The target was the Immunity protein 40 domain-containing protein from Streptococcus, possibly a single domain of it.

Target sequence: MKMNFEHIHKRGINLKHLGINAYAYSYSVITDLLAIVQANNLTILGGDVFCYKNAQLTHTYDNWHYEKQDPTSDCSKSILQTEKYIRDYVKNHGKHYYFSIVLEEPID

Starting minibinder sequence: MSVEEKLEEILERIKNGEQVDFNDVKELLEEEVEDEEKRGELLEKFKEELDEYAEEDPKIHKRVLTALRARREELRRARRR

Here is the predicted structure of the unmutated complex.
Amino acid sequence: MKMNFEHIHKRGINLKHLGINAYAYSYSVITDLLAIVQANNLTILGGDVFCYKNAQLTHTYDNWHYEKQDPTSDCSKSILQTEKYIRDYVKNHGKHYYFSIVLEEPID
Amino acid sequence: MSVEEKLEEILERIKNGEQVDFNDVKELLEEEVEDEEKRGELLEKFKEELDEYAEEDPKIHKRVLTALRARREELRRARRR
């Protein structure tokens, strides 16, 4: 029943050059990423926005946080907030940005 | 103290090696400036100034990222117990 994050990592860009053990994803990947999060009933605590600067992904300082409210709805609400943030971001700034999410419980 | 002066204080703290959560900048602007367009202008100016310093001292970017990561780790640890 749980979807595996391993295949989605291949569609992302590793942030190791920034000292972060995570991946950033273009807008085109976000729907698939969020579907995996939903399928695993995970809560997104927030995320970060990156863009290329001199051929390297660099943090834009733009980020979001989700404040936990209700354990029964936090997964769905955090996904909706994330989707809205990214959609609005792309509308206002264009599609050449990358997004990394932070999950409440890391996937081992 | 004006919002501009408060922003300059935050910038100085970052330049002096403090790990400052960038959301403090956003929260300050939301609290002090009602006009959304003006908030955007001030935030963009702050980012530009920070990037100028970061070109000379790359550790600034690492400190900002470290503060954001520390926030996320605190949230994660609170749930693991």
């Amino acid at each position: 029943m749980k979807m595996n994050f391993e295949h989605i990592h291949k569609r992302g860009i590793n942030l190791k050059h920034l000292g972060i053990n995570a991946y950033a994803y273009s807008y085109s990947v976000i729907t698939d990423l969020l579907a995996i999060v939903q399928a695993n009933n995970l809560t997104i605590l927030g995320g970060d926005v990156f863009c290329y600067k001199n051929a390297q992904l660099t943090h834009t300082y733009d980020n979001w946080h989700y404040e936990k409210q209700d354990p029964t709805s936090d997964c769905s609400k955090s996904i909706l907030q994330t989707e809205k943030y990214i959609r609005d971001y792309v509308k206002n700034h264009g599609k050449h940005y990358y997004f990394s999410i932070v999950l409440e419980e890391p996937i081992d | 103290m004006s919002v501009e002066e408060k922003l300059e204080e935050i910038l100085e703290r970052i330049k002096n090696g403090e790990q400052v959560d960038f959301n403090d900048v956003k929260e300050l602007l939301e609290e002090e400036v009602e006009d959304e367009e003006k908030r955007g202008e001030l935030l963009e100016k702050f980012k530009e100034e920070l990037d100028e310093y970061a070109e000379e001292d790359p550790k600034i970017h690492k400190r900002v990222l470290t503060a954001l990561r520390a926030r996320r780790e605190e949230l994660r640890r609170a749930r693991r117990r």

All structures and effects on binding described here were predicted by computation, and none was measured.

## Trial 1: L65Y+R76K

L65Y+R76K was predicted to be neutral. On binder helix 4, Leu65 had rested against the target's Leu18 and His59. In a different binding orientation, Tyr65 met the target's Ile20, Asp48 and Phe50 instead. Binder Arg76 had hydrogen-bonded to the backbone of target Leu103, whereas Lys76 found no lasting partner. Gains and losses may have cancelled, and the starting sequence remained the working design.

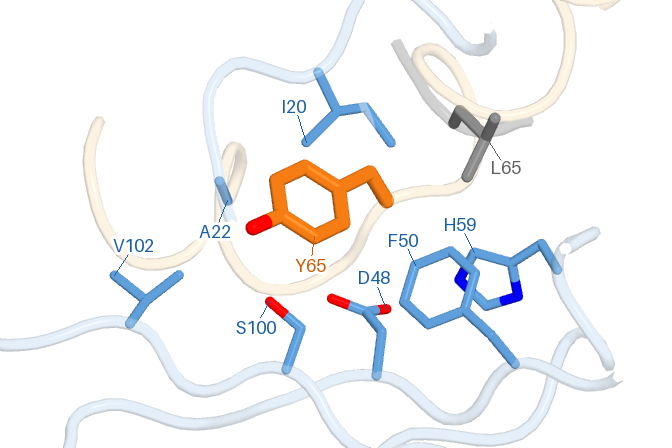
L65Y, with the old side chain in gray, the new one in orange and target residues, including Ile20, Asp48, Phe50 and His59, in blue. Dashes in these pictures mark polar contacts in a single prediction; the text counts only contacts that most of the models share.

## Trial 2: K26H+D51L+L68Q

The prediction for K26H+D51L+L68Q was deleterious. Binder Lys26 had hydrogen-bonded to the backbone of target Asn63, while binder Asp51 had formed a salt bridge with target Lys53 and a hydrogen bond with target Tyr61. Binder Leu68 had only grazed the surface. Leucine cannot reproduce aspartate's polar bonds, but the variant could not be placed reliably, and no single substitution could be blamed. None was kept.

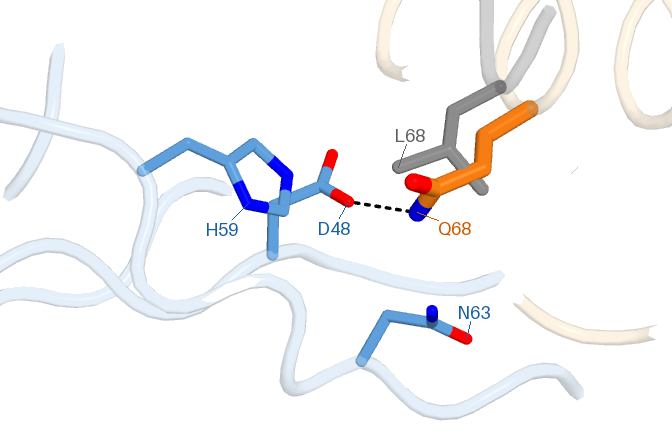
L68Q beside target Asp48, His59 and Asn63.

## Trial 3: K26R+R72E

K26R+R72E was predicted to be deleterious and was dropped. Binder Arg72 had paired with the target's Asp48, hydrogen-bonded to its Gly47 backbone and leaned on its Val102. Glutamate would put a negative charge near that aspartate, a plausible cause of the loss. However, no dependable complex emerged, and the effect of K26R could not be separated.

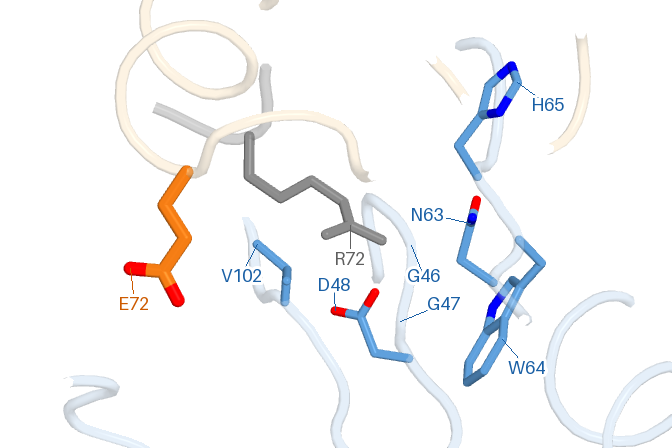
R72E among target residues including Gly47, Asp48 and Val102.

## Trial 4: D51E+T66D

Together, D51E+T66D were predicted to be deleterious, leaving the working design unchanged. Glutamate retains the charge of binder Asp51 on helix 3, but its extra length may have spoiled the fit to target Lys53 and Tyr61. Binder Thr66 had made no stable contact, though aspartate there could have destabilized helix 4. The modelled arrangement was too uncertain to distinguish these explanations.

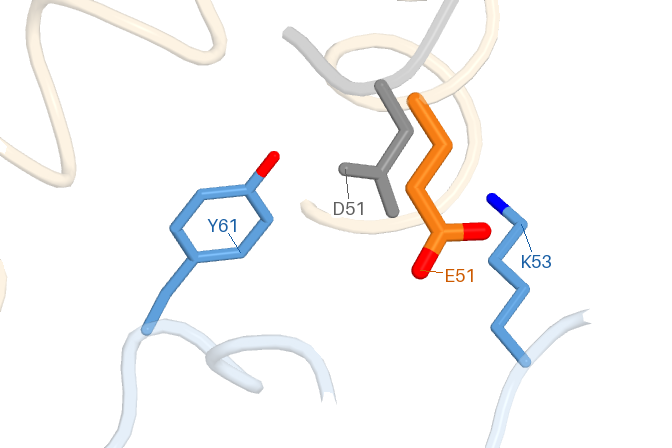
D51E with target Lys53 and Tyr61.

## Trial 5: R79Y

R79Y was predicted to be strongly beneficial. Near the end of binder helix 4, Arg79 had lacked a consistent partner. Tyr79 lay against the target's Thr43, Leu45, Lys68 and Glu104, hydrogen-bonded to its Thr43 and Asp74, and used its own backbone to bond with target Lys68. A broad ring tipped with a hydroxyl probably suited this mixture of nonpolar surface and polar groups.

The binder also shifted. Its Lys26 gained a salt bridge with target Asp62, and its Leu68 settled against target Ile20 and Asp48. Meanwhile, binder His61 let go of target Tyr61, and binder Arg72 lost its bond to target Gly47. This variant became the working design.

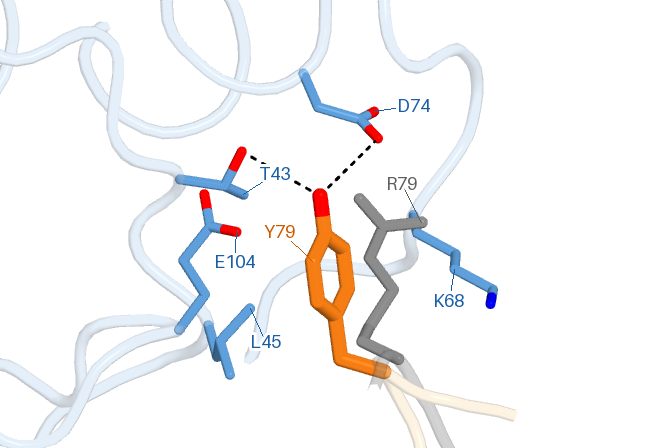
R79Y with target Thr43, Leu45, Lys68, Asp74 and Glu104, the old binder superimposed on the new orientation.

## Trial 6: F22L+R71Y

F22L+R71Y had a strongly deleterious predicted effect and was discarded. Phe22, on binder helix 2, had touched target Tyr61. Binder Arg71 had formed a salt bridge with the target's Asp48 and hydrogen bonds to its Asn63 and Trp64 backbone. Losing either the aromatic contact or the positive charge could have mattered, but there was no trustworthy complex to inspect.

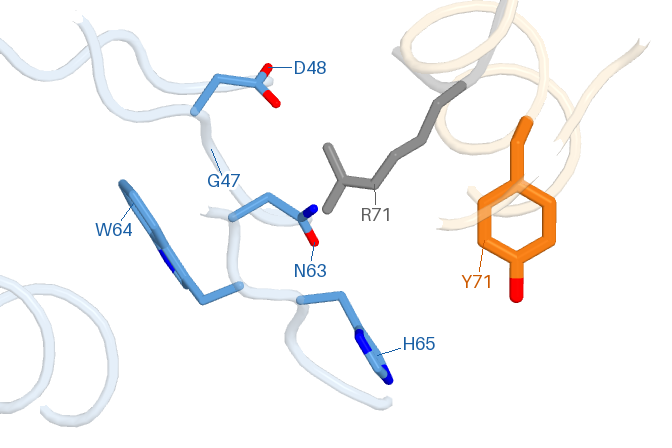
R71Y near target residues including Asp48, Asn63 and Trp64.

## Trial 7: R76L+Y79Q

R76L+Y79Q was predicted to be strongly deleterious. Binder Arg76 had stretched across the target's Leu45, Val102 and Pro106, bonding to its Leu103 backbone and pairing with its Asp108. Leu76 retained only the Val102 contact. Binder Gln79 still touched target Leu45 and Glu104 and bonded to the Glu105 backbone, but lacked tyrosine's other partners. A new bond from binder Arg71 to the target's Gly47 backbone apparently did not compensate, and neither substitution was retained.

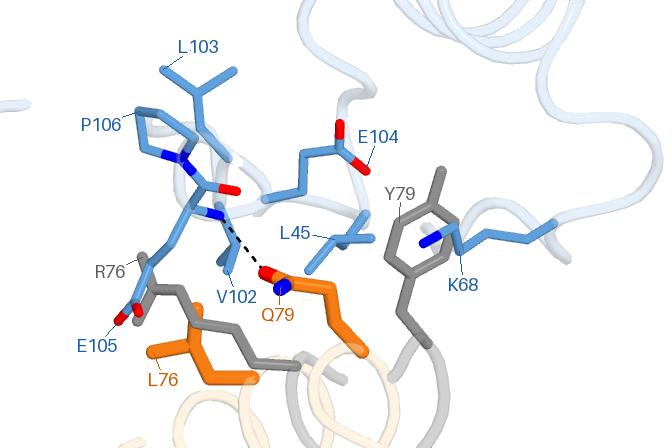
R76L+Y79Q with target residues including Leu45, Val102, Glu104 and Glu105.

## Trial 8: K26R+R63V

The prediction for K26R+R63V was beneficial, and both substitutions entered the working design. On binder helix 2, Arg26 preserved lysine's salt bridge with target Asp62 and added a hydrogen bond to the backbone of target Tyr61. Arginine's branched, charged tip can serve several acceptors at once, which may explain the gain. Binder position 63 had no persistent contact before or after, although an indirect contribution remained possible. In hindsight, R72E looked the likelier cause of the loss in trial 3.

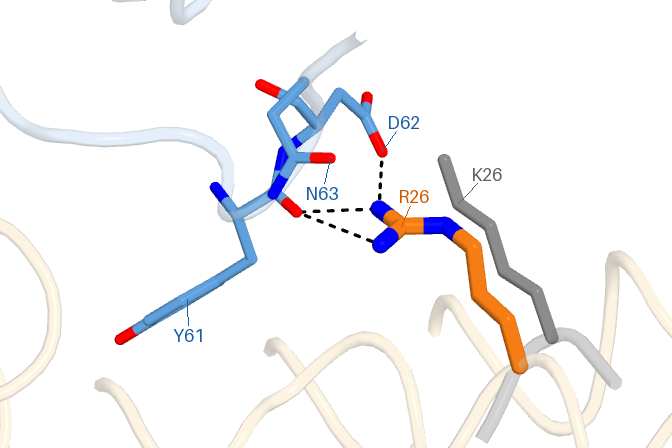
K26R beside target Tyr61, Asp62 and Asn63.

## Trial 9: N16S+Y53D+Y79R

N16S+Y53D+Y79R was predicted to be deleterious and was set aside. Binder positions 16 and 53 did not engage the target in either form. Binder Arg79 maintained contact with target Leu45 and Lys68, but lost tyrosine's interactions with target Thr43, Asp74 and Glu104. Reversing the substitution from trial 5 was the likeliest cause, though it was not isolated here.

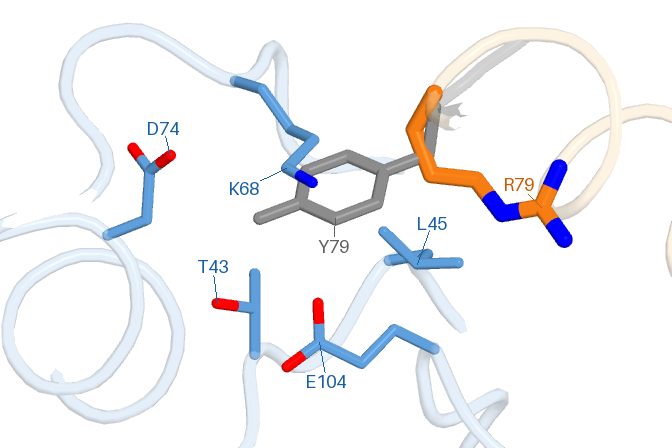
Y79R with target Thr43, Leu45, Lys68, Asp74 and Glu104.

## Trial 10: D51A

On its own, D51A was predicted to be strongly deleterious. Binder Asp51 had paired with target Lys53 and both touched and hydrogen-bonded to target Tyr61, whereas alanine scarcely reached either. Elsewhere, binder Arg26 gained a bond to target Asn63, but binder Glu44 came close to the similarly charged target Asp62. The missing carboxylate, perhaps compounded by this repulsion, probably explained the loss. Aspartate stayed.

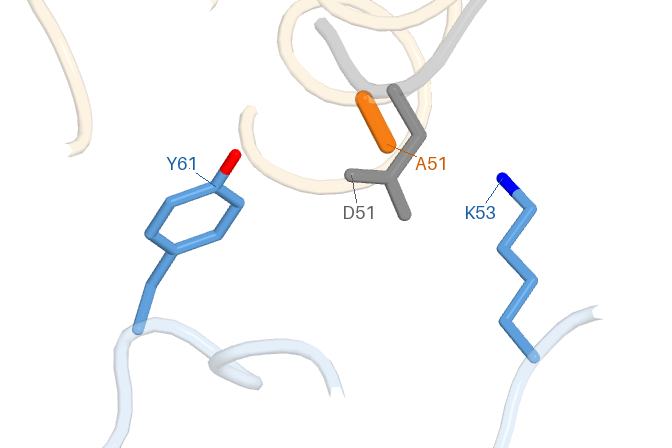
D51A next to target Lys53 and Tyr61.

## Trial 11: D51W

D51W was also predicted to be strongly deleterious and was not adopted. Tryptophan spread over the target's Cys51, Lys53, His59, Thr60 and Tyr61 and bonded to its His59 backbone, but gave up aspartate's salt bridge and Tyr61 hydrogen bond. Wider contact was evidently no substitute. Together with the alanine, leucine and glutamate variants, this suggested a need for negative charge at a particular reach.

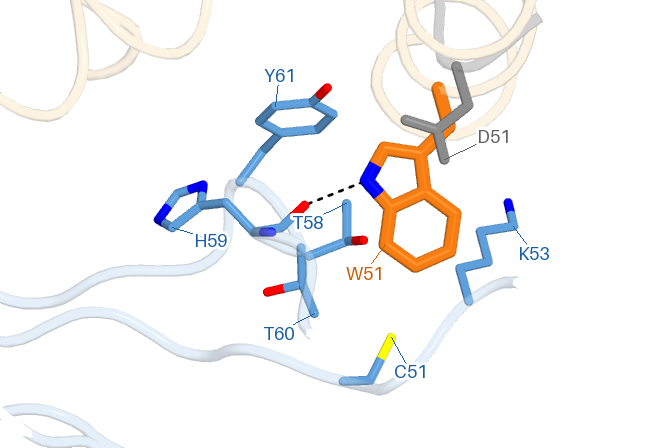
D51W among target residues including Lys53, His59, Thr60 and Tyr61.

## Trial 12: R76W+Y79I

For R76W+Y79I, the predicted effect was strongly deleterious. Binder Arg76 and Tyr79 had both covered target Leu45 while making polar bonds around it. Neither Trp76 nor Ile79 held any lasting contact, suggesting that hydrophobic bulk alone could not secure this end of helix 4. The working design stood.

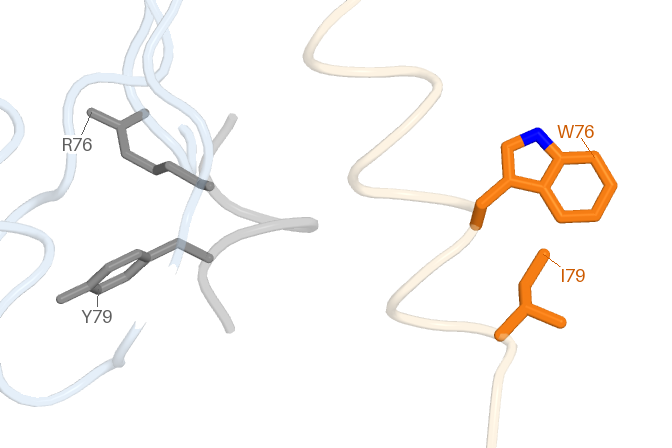
R76W+Y79I, with the old binder superimposed on the new orientation and no target residue near enough to draw.

## Trial 13: Y79E

Y79E was predicted to be strongly deleterious, so tyrosine was retained. The variant had no well-defined position on the target, leaving the explanation to chemistry. Glutamate removed the ring that had lain against target Leu45 and Lys68, and its charge may have been repelled by target Asp74 and Glu104.

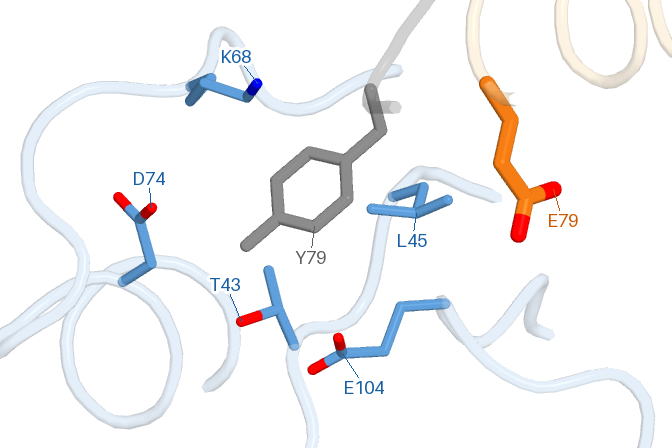
Y79E overlaid on the working design's orientation, with target Thr43, Leu45, Lys68, Asp74 and Glu104.

## Trial 14: R72V

The prediction for R72V was strongly deleterious. Binder Arg72 had lain against the target's Ile20 and Val102, paired with its Asp48, and hydrogen-bonded to its Ser100 and Ile101 backbone. No reliable binding arrangement was found for valine. As with glutamate earlier, the likely problem was losing a long side chain ending in a positive charge. Arginine remained.

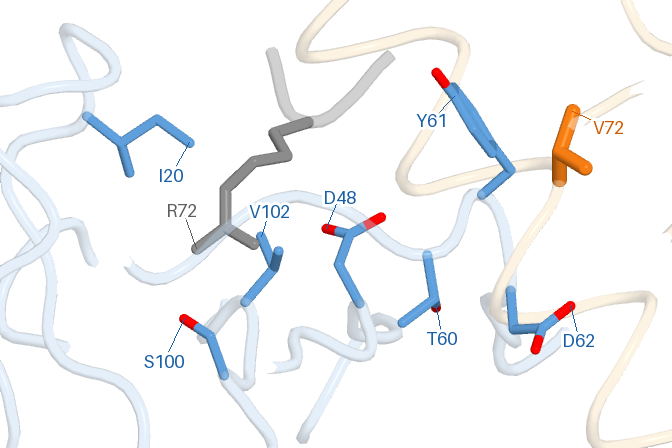
R72V overlaid on the working design's orientation, with target residues including Ile20, Asp48, Ser100 and Val102.

## Trial 15: R26F+R69L

R26F+R69L was predicted to be strongly deleterious and was rejected. Binder Phe26 touched target Tyr61 but lacked arginine's backbone bond there and its salt bridge with target Asp62. Binder Leu69 still met target Ile20, but lost the contact with target Gly19 and the bond to the Leu18 backbone. Both substitutions left only nonpolar contact where polar bonds had been, and either could have been costly.

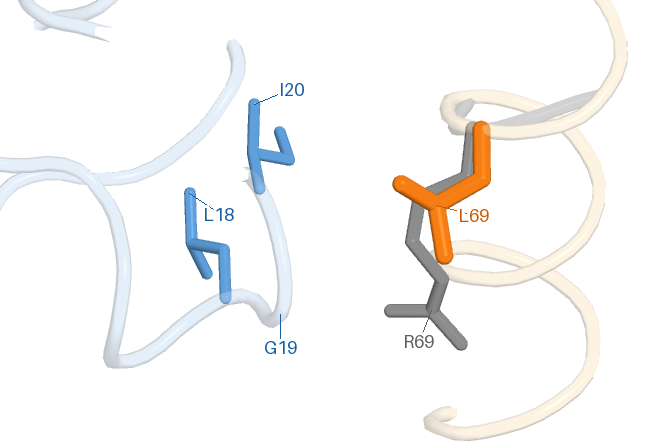
R69L beside target Leu18, Gly19 and Ile20.

## Trial 16: Q19L+Y53D+I60V

Q19L+Y53D+I60V was predicted to be beneficial, and all three substitutions were kept. They lay in a binder loop, helix 3 and helix 4, respectively, and none of the old or new residues consistently touched the target. Their contacts therefore did not explain the gain. The presence of Y53D did strengthen the suspicion that Y79R had driven the loss in trial 9.

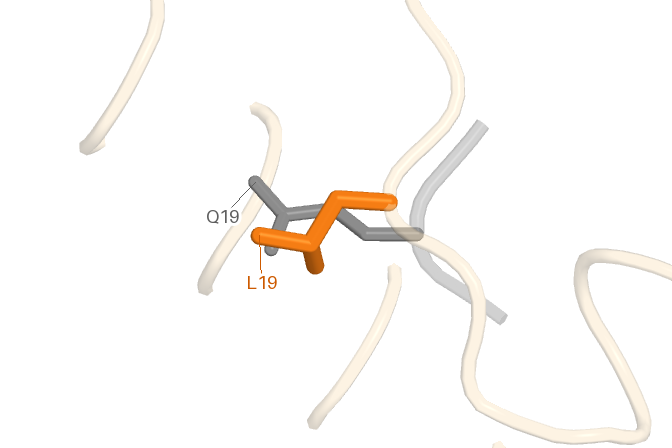
Q19L, with no target residue close enough to show.

## What the predictions favored

The best design combined Q19L+K26R+Y53D+I60V+R63V+R79Y. It had a confidently modelled interface and was predicted to be far better than the start.

Final sequence: MSVEEKLEEILERIKNGELVDFNDVRELLEEEVEDEEKRGELLEKFKEELDEDAEEDPKVHKVVLTALRARREELRRAYRR

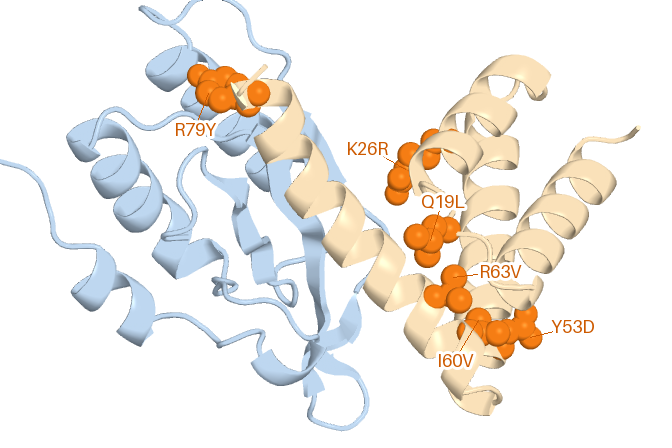
The whole final complex, with the target in pale blue, the binder in pale orange and side chains that differ from the start as orange spheres.

The predictions favored a binder that surrounded target Tyr61, using its own Phe22, Leu50 and Val64 for nonpolar contact and its Arg26 and Lys47 to pair with neighboring target Asp62. At binder position 51, the short, acidic aspartate fared best. In the final model it still hydrogen-bonded to target Tyr61, although binder Glu55 now supplied the salt bridge to target Lys53.

Along binder helix 4, Leu65, Leu68 and Leu75 provided hydrophobic contact, while arginines combined reach, charge and hydrogen bonding. Binder Arg71 and Arg72 paired with target Asp48, and binder Arg76 with target Asp108. These arginines and binder Arg69 also bonded to the target's backbone, though only Arg72 was tested alone. Binder position 79 favored tyrosine, the clearest single gain, with its ring against target Leu45 and a hydrogen bond to target Thr43.

The predictions argued against acidic residues at binder positions 72 and 79, against shrinking or enlarging Asp51, and against trading the interface arginines for hydrophobic residues. They favored side chains that covered the target's surface while also satisfying its charges and hydrogen-bonding groups.